Client: What is the target, and where does the binder sit?

Consultant: It is a Zingiberales protein with a bifunctional inhibitor/plant lipid transfer protein/seed storage helical domain. A nanobody sits across its helices and neighboring loops. Every structure and binding outcome here is a prediction, with no measurement behind it.

Client: The target sequence is: MEFLRTAAMAILLLSMTFESGEAVCNMTQEGFDACKPSVTPPNPPPPSAACCKALANADLPCLCSYKNSPLLPALGIDPGLAMTLPPKCNLKLPANC

The starting nanobody, our first reference, is: DVQLVESGGGSVQAGGSLRLSCAASGKTLRLFLYGWFRQAPGKEREGVAAGMSFFAPPYYADSVKGRFTVSLDNAENTVYLQMNSLKPEDTALYYCAADLRPRGGRPGGDSGFYWGQGTQVTVSS

Folding the sequences together gives this model.
């Protein structure tokens, strides 16, 4: 009994130490990867369910503060497509976006 | 005050290597987006390599793929560009650029986009 509890706690702690998800604007790398095809020309697909779920949990005002960064094109991200993405997921853009 | 300071430029022969560094001076700010751009005389500035401080892989211009590697040292707030197999066509003024933010990525204080001053790379045949 004690041995199984100790092993379960060790597994849980290991899972916590492998938190993938240093988040930026409450989006993890998985969220950004899911959305990236839909912001990359040409012929971007509609946003996936994973992309829309990530955006629904994201800090959209925080994301909007990057909209004019010259680094977006250098990363292969089209800023115009990025701005269209939240409406395609039935999300509202923040007022100053 | 926040600055990006480049170093490591210079002259080398074709086939040589150089390593550029770009240190951010703002201790309360982190590099969230970063990149290297270059401008040769009479040409427009072009993106060379860019990355994010979180997990996404770096992005490279086709002309430098396999030869250049961009990296970030989060502890030192420093971006590097390792340039191998240099060609005369790589001769340019190289600029570091970054979006600096407090933890979490929200703007605050001196947050924003910054350019470095540029460092010259000259590759002779």
């Amino acid at each position: 009994m004690e041995f199984l509890r100790t092993a379960a706690m060790a597994i849980l702690l290991l899972s916590m130490t492998f938190e993938s998800g240093e988040a930026v604007c409450n989006m993890t790398q998985e969220g950004f990867d899911a959305c990236k095809p839909s912001v990359t020309p040409p012929n971007p697909p509609p946003p996936s369910a994973a992309c829309c779920k990530a955006l629904a949990n994201a800090d959209l005002p925080c994301l909007c503060s990057y909209k004019n960064s010259p680094l977006l094109p250098a990363l292969g991200i089209d800023p115009g497509l990025a701005m269209t993405l939240p409406p395609k997921c039935n999300l509202k853009l923040p007022a100053n976006c | 005050d926040v600055q990006l300071v480049e170093s490591g430029g210079g002259s080398v022969q074709a086939g040589g290597s150089l390593r550029l560094s770009c240190a951010a001076s703002g201790k309360t700010l982190r590099l969230f987006l970063y990149g290297w751009f270059r401008q040769a005389p009479g040409k427009e500035r072009e993106g060379v390599a860019a990355g994010m401080s979180f997990f996404a892989p770096p992005y490279y211009a086709d002309s430098v793929k396999g030869r250049f590697t961009v990296s970030l040292d989060n502890a030192e707030n420093t971006v590097y560009l390792q340039m191998n197999s240099l060609k005369p066509e790589d001769t340019a003024l190289y600029y570091c650029a970054a979006d600096l933010r407090p933890r979490g990525g929200r703007p605050g204080g001196d947050s924003g986009f910054y350019w470095g001053q540029g460092t010259q790379v000259t590759v002779s045949s």

Which residues meet?

Consultant: Numbering sequentially along each chain, the target offers a hydrophobic patch at L71, A74 and L75, with S65 and Y66 nearby, and another surface around V24, Q29 and F32. All three binder CDRs make contact, as does the framework.

Client: What happens with binder mutations Y34Q in CDR1 and F54L in CDR2?

Consultant: The variant is predicted to bind far worse. Binder Y34 only grazes target L71, while F54 rests on target V24 and F32. Both replacements remove aromatic rings, but no reliable pose emerges to show which matters.

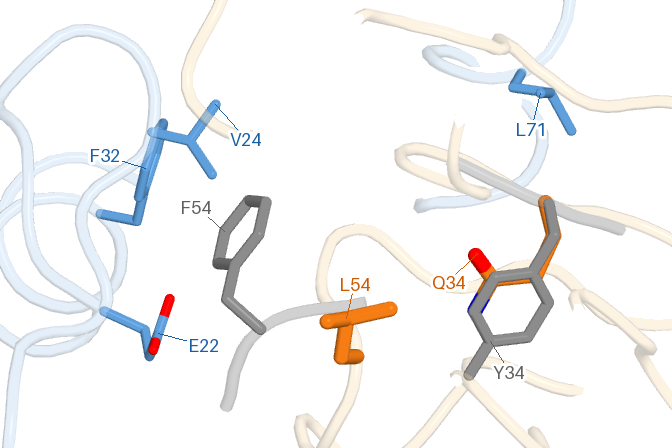
F54L and Y34Q near target V24, F32 and L71, with old side chains gray, new ones orange and target residues blue. Each close-up shows one of several predicted models, with close polar atoms joined by dashes; the text follows the consensus of the predictions, so the two can differ.

Client: What about L33F and G35D in CDR1, with D99N and G104Q in CDR3?

Consultant: These are computed to be strongly unfavorable, with no dependable pose. In the reference, binder L33 nestles against target Y66, L71 and L75, where a ring may fit poorly. Binder D99 also touches target Y66, and G104 forms a backbone hydrogen bond with target C25.

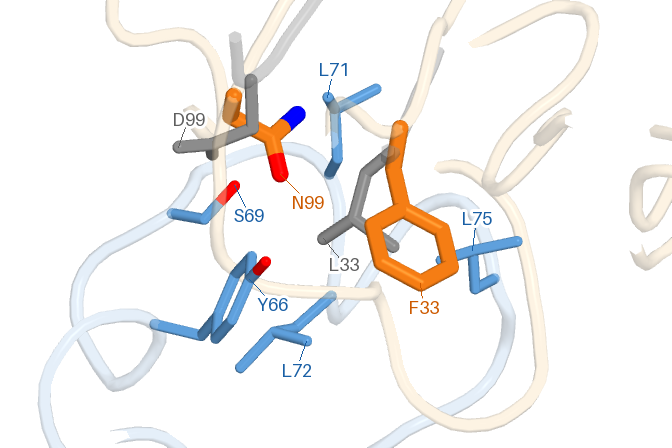
L33F and D99N beside target Y66, L71 and L75.

Client: And Y34D and G35A, with F55M in CDR2?

Consultant: The variant is predicted to bind much worse. Binder F55 lies against target S20 and Q29, whereas methionine merely brushes Q29. Positions 34 and 35 stay marginal, but binder F37 and Y59 lose their packing on target A74 and G76, respectively.

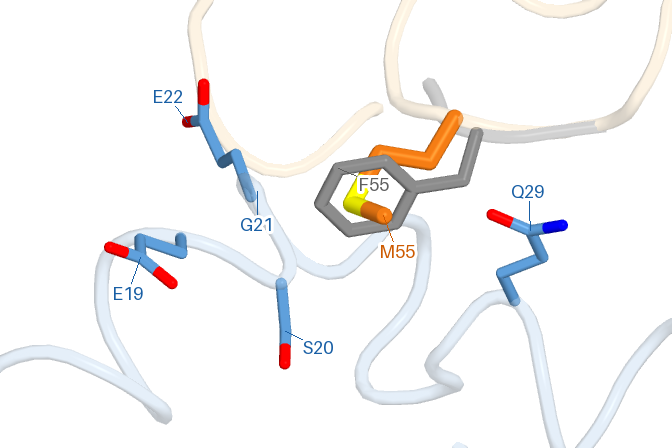
F55M near target S20 and Q29.

Client: How do F55N, D99L and G105I fare?

Consultant: They are computed to be highly unfavorable, and the binder shifts. Leucine 99 still touches target Y66, but position 105 loses its backbone hydrogen bond there. Asparagine 55, like methionine, hardly reaches target Q29, suggesting that a broad ring suits this spot.

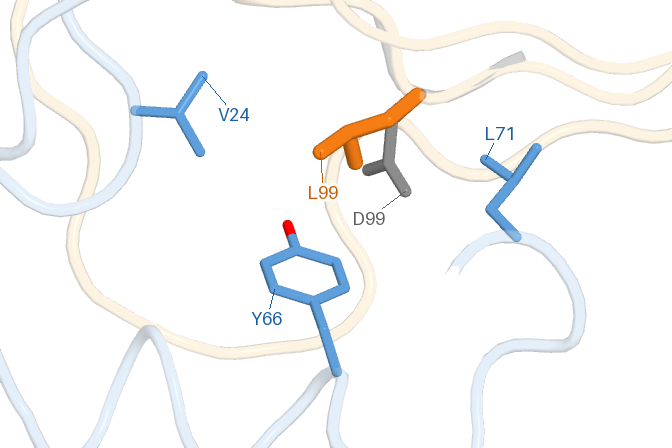
D99L with target V24, Y66 and L71.

Client: Suppose we combine A50L and A56S in CDR2 with D99P and R101L.

Consultant: That variant is predicted to bind far worse, and its pose is uncertain. Binder A50 fits against target A74 and L75, perhaps leaving little room for leucine. R101 hydrogen-bonds to target S65, which a leucine side chain cannot do.

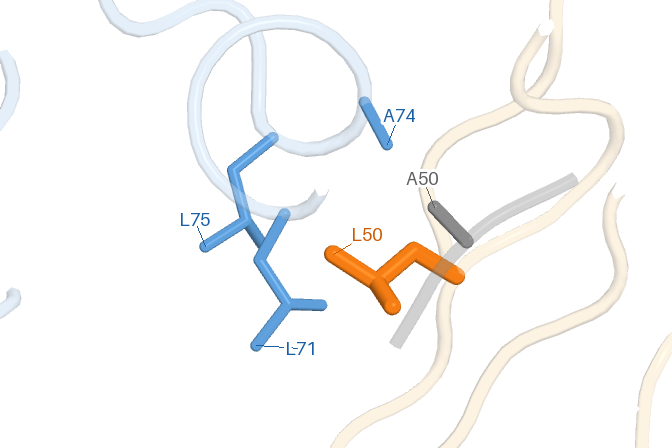
A50L facing target L71, A74 and L75.

Client: What of F54G and A56T, with L100M and S111A in CDR3?

Consultant: This variant is predicted to bind better and becomes the reference. Position 54 gives up target V24 and F32, while neighboring F55 picks up target V24 and T28. Threonine 56 keeps the backbone hydrogen bond to target Q29, and positions 100 and 111 make no lasting contact. Glycine may let the loop resettle, but CDR3 loses bonds to target C25, Y66 and D59, so contacts explain the gain poorly.

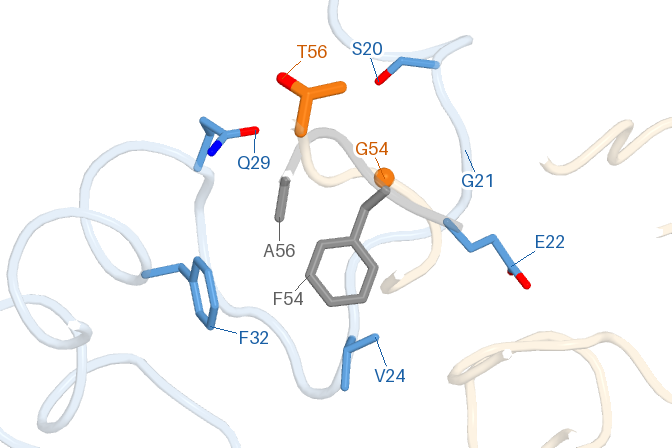
F54G and A56T near target V24, Q29 and F32.

Client: What follows from Y59W in CDR2, with A98V and R103H in CDR3?

Consultant: The combination is computed to be unfavorable. Tryptophan keeps target A74 and L75 but loses G76, and position 98 remains peripheral. Histidine gains a hydrogen bond to target E22, and binder R106 regains its salt bridge with target D59. Added bonds do not guarantee a better prediction.

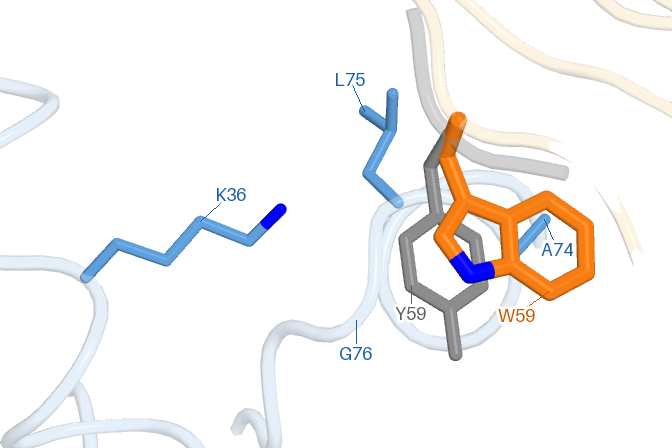
Y59W beside target A74, L75 and G76.

Client: How about R30K and L33E in CDR1, with S53V in CDR2?

Consultant: The variant is predicted to bind much worse, without a credible pose. Binder R30 and S53 have only glancing contacts to lose. L33E, however, would put a charge against target L71 and L75, a plausible cost.

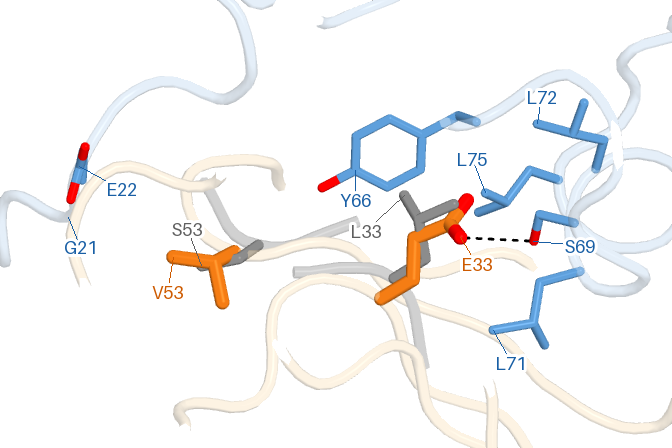
L33E and S53V with target E22, Y66, L71 and L75.

Client: And F32H in the binder's CDR1, with A97W and R101I?

Consultant: Together they are computed to be very unfavorable, and the pose moves. Histidine trades packing on target E22 and V24 for a hydrogen bond to Y66, and tryptophan reaches target P70 and L71. Isoleucine 101 loses arginine's hold on target S65 and Y66, hinting again that a long polar side chain suits it.

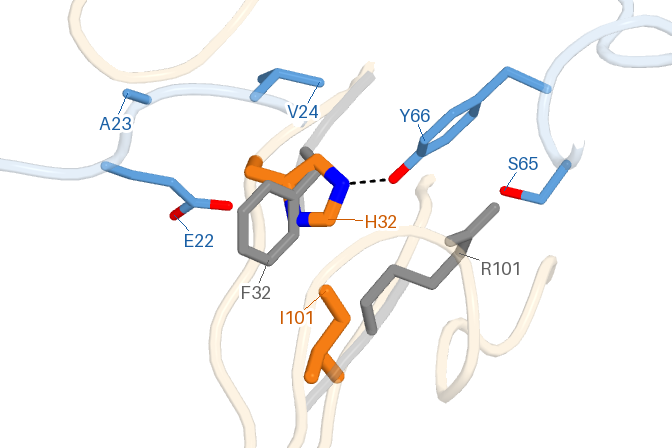
F32H and R101I near target V24, S65 and Y66.

Client: What does pairing S53F with D99R do?

Consultant: The pair is predicted to bind far worse. Phenylalanine reaches target E22. Arginine 99 stays on target Y66 but lacks the hydrogen bond that aspartate makes to S69. Binder R101 abandons target S65 and Y66 for E22, possibly repelled by the new positive charge.

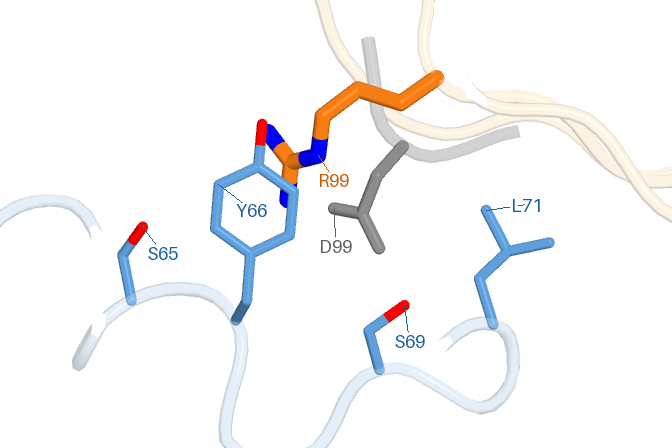
D99R with target S65, Y66 and S69.

Client: What about binder F32E, with D110G in CDR3?

Consultant: These are computed to be favorable, and both carry forward. Glutamate keeps the packing on target V24, drops E22, and both touches and hydrogen-bonds to target Y66, whose hydroxyl suits a carboxylate. Position 110 has no stable contact either way, though an indirect contribution remains possible.

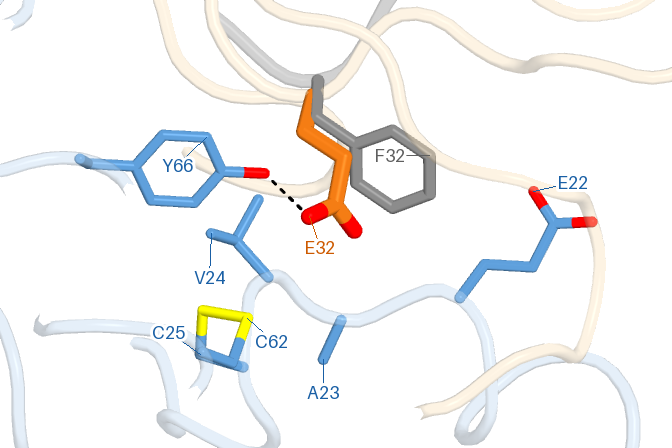
F32E near target E22, V24 and Y66.

Client: How do R30E, G35D, A50V and D99F compare?

Consultant: This variant is predicted to bind far worse, and no trustworthy pose results. R30E turns the reference's salt bridge with target E22 into a likely repulsion. Valine 50 may crowd target A74 and L75, and phenylalanine 99 cannot hydrogen-bond to target S69.

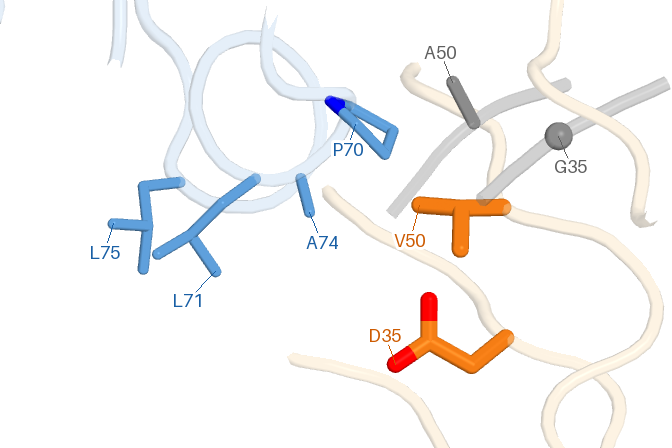
A50V and G35D near target L71, A74 and L75.

Client: And G54T, A97S and D99L?

Consultant: They are computed to be strongly unfavorable, with a displaced pose. Threonine 54 and serine 97 only skim the target. Leucine retains target Y66 but loses the S69 bond, while binder R101 lets go of target S65. Packing alone seems insufficient at 99.

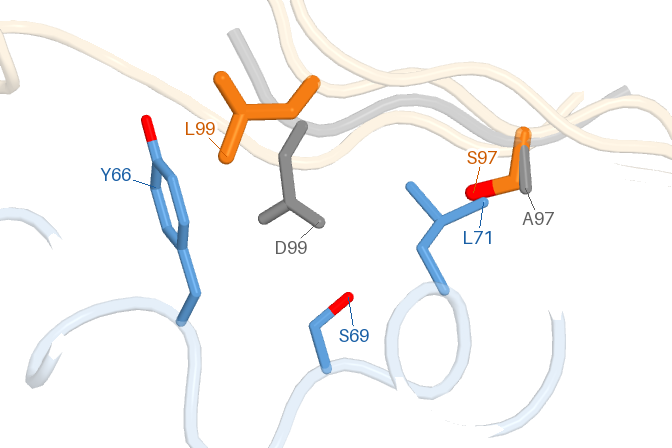
D99L and A97S with target Y66, S69 and L71.

Client: What comes of E32Y, S53I, A98V and D99F?

Consultant: The variant is predicted to bind much worse. Tyrosine 32 keeps target V24 but loses Y66, and phenylalanine 99 forfeits the bond to target S69. Positions 53 and 98 add little contact, and binder L33 slips off target L75.

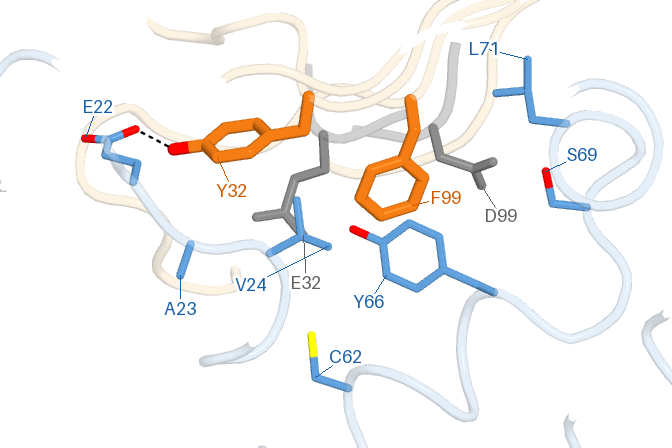
E32Y and D99F near target V24, Y66 and S69.

Client: What about L33P, Y34R, S53N and D99E?

Consultant: The set is computed to be highly unfavorable, and the binder repositions. Asparagine gains a hydrogen bond to target Q29 and arginine 34 stays marginal, but proline misses target L75. Glutamate 99 keeps the charge yet loses target S69, so side-chain length may matter too.

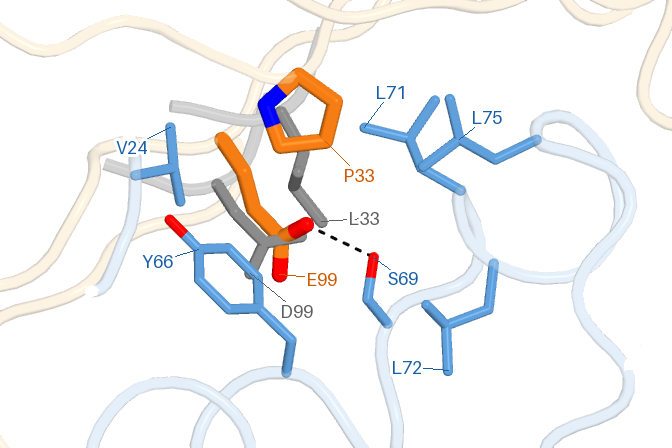
L33P and D99E with target Y66, S69, L71 and L75.

Client: And L33M, Y34D and T56Q?

Consultant: This variant is predicted to bind far worse. Methionine keeps leucine's partners and adds target L72, and position 56 still bonds to target Q29. Binder E32 loses its hydrogen bond to target Y66. Though Y34 scarcely meets the target, every variant replacing it fares badly, so it may support the binder's own structure.

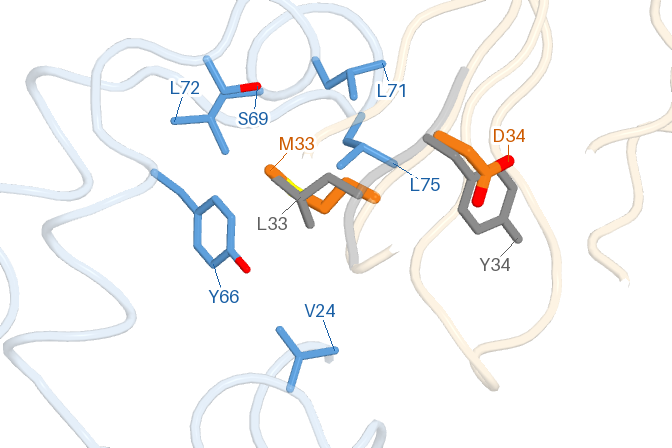
L33M and Y34D near target L71, L72 and L75.

Client: What happens with E32D, plus F113L in CDR3?

Consultant: The variant is predicted to bind about equally well, so the reference stays. Aspartate preserves glutamate's contacts with target V24 and Y66. Leucine keeps target P70 but loses L71, with no evident net cost.

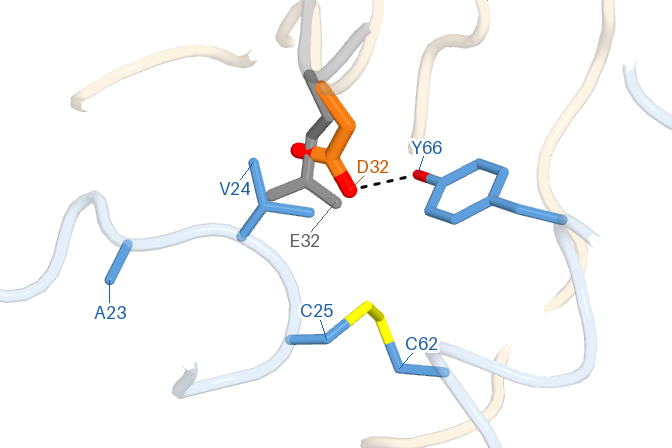
E32D beside target V24 and Y66.

Client: How do L31P in CDR1, M52I in CDR2 and G109D in CDR3 fare?

Consultant: The variant is predicted to bind better and becomes the reference. Isoleucine covers target V24, F32 and L75 as methionine does, while positions 31 and 109 make no persistent contact. Binder F55 swaps target M27 for E22, and E32 loses its hydrogen bond to target Y66, which thus seems dispensable. Stiffer residues may help, but the contacts leave the gain unexplained.

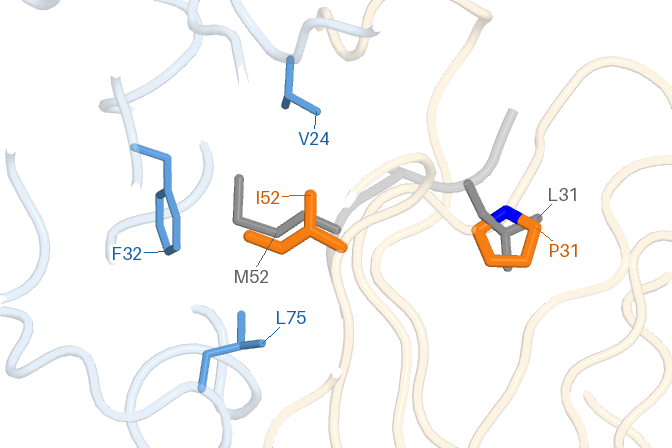
M52I and L31P with target V24, F32 and L75.

Client: Which design is best overall?

Consultant: That last one, carrying L31P, F32E, M52I, F54G, A56T, L100M, G109D, D110G and S111A. It is predicted to bind far better than the start, with a confidently modelled interface. Its sequence is: DVQLVESGGGSVQAGGSLRLSCAASGKTLRPELYGWFRQAPGKEREGVAAGISGFTPPYYADSVKGRFTVSLDNAENTVYLQMNSLKPEDTALYYCAADMRPRGGRPGDGAGFYWGQGTQVTVSS

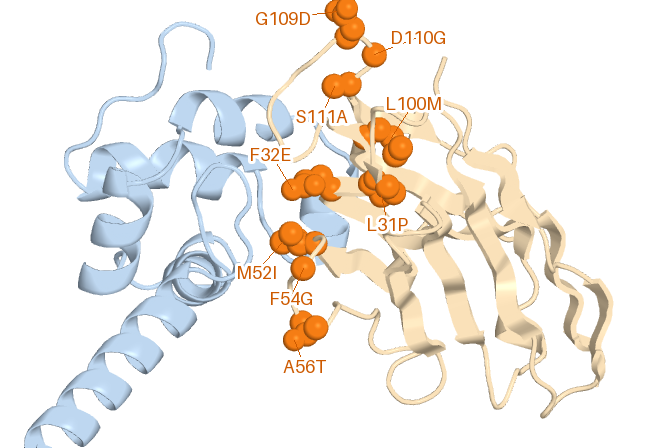
The final complex, with the target pale blue, the binder pale orange and the changed side chains as orange spheres.

Client: So what does this target want from a binder?

Consultant: The predictions favor hydrophobic cover over target P70, L71, A74 and L75, supplied by binder L33, a small A50, Y59, F113 and framework F37 and W115. Around target V24, Q29 and F32, they favor aliphatic I52 and aromatic F55, with flexible G54 and a backbone hydrogen bond from T56.

The polar contacts call for a short acid at binder 99 for target S69, arginine at 101 for target S65, and R106 opposite target D59. Either acid appears acceptable at binder 32.

The predictions argue against replacing binder L33, Y34, S53, F55, D99 or R101, or enlarging G35 or A50. Since every variant combines mutations, these preferences are inferences about groups of changes, and no single mutation's effect is isolated.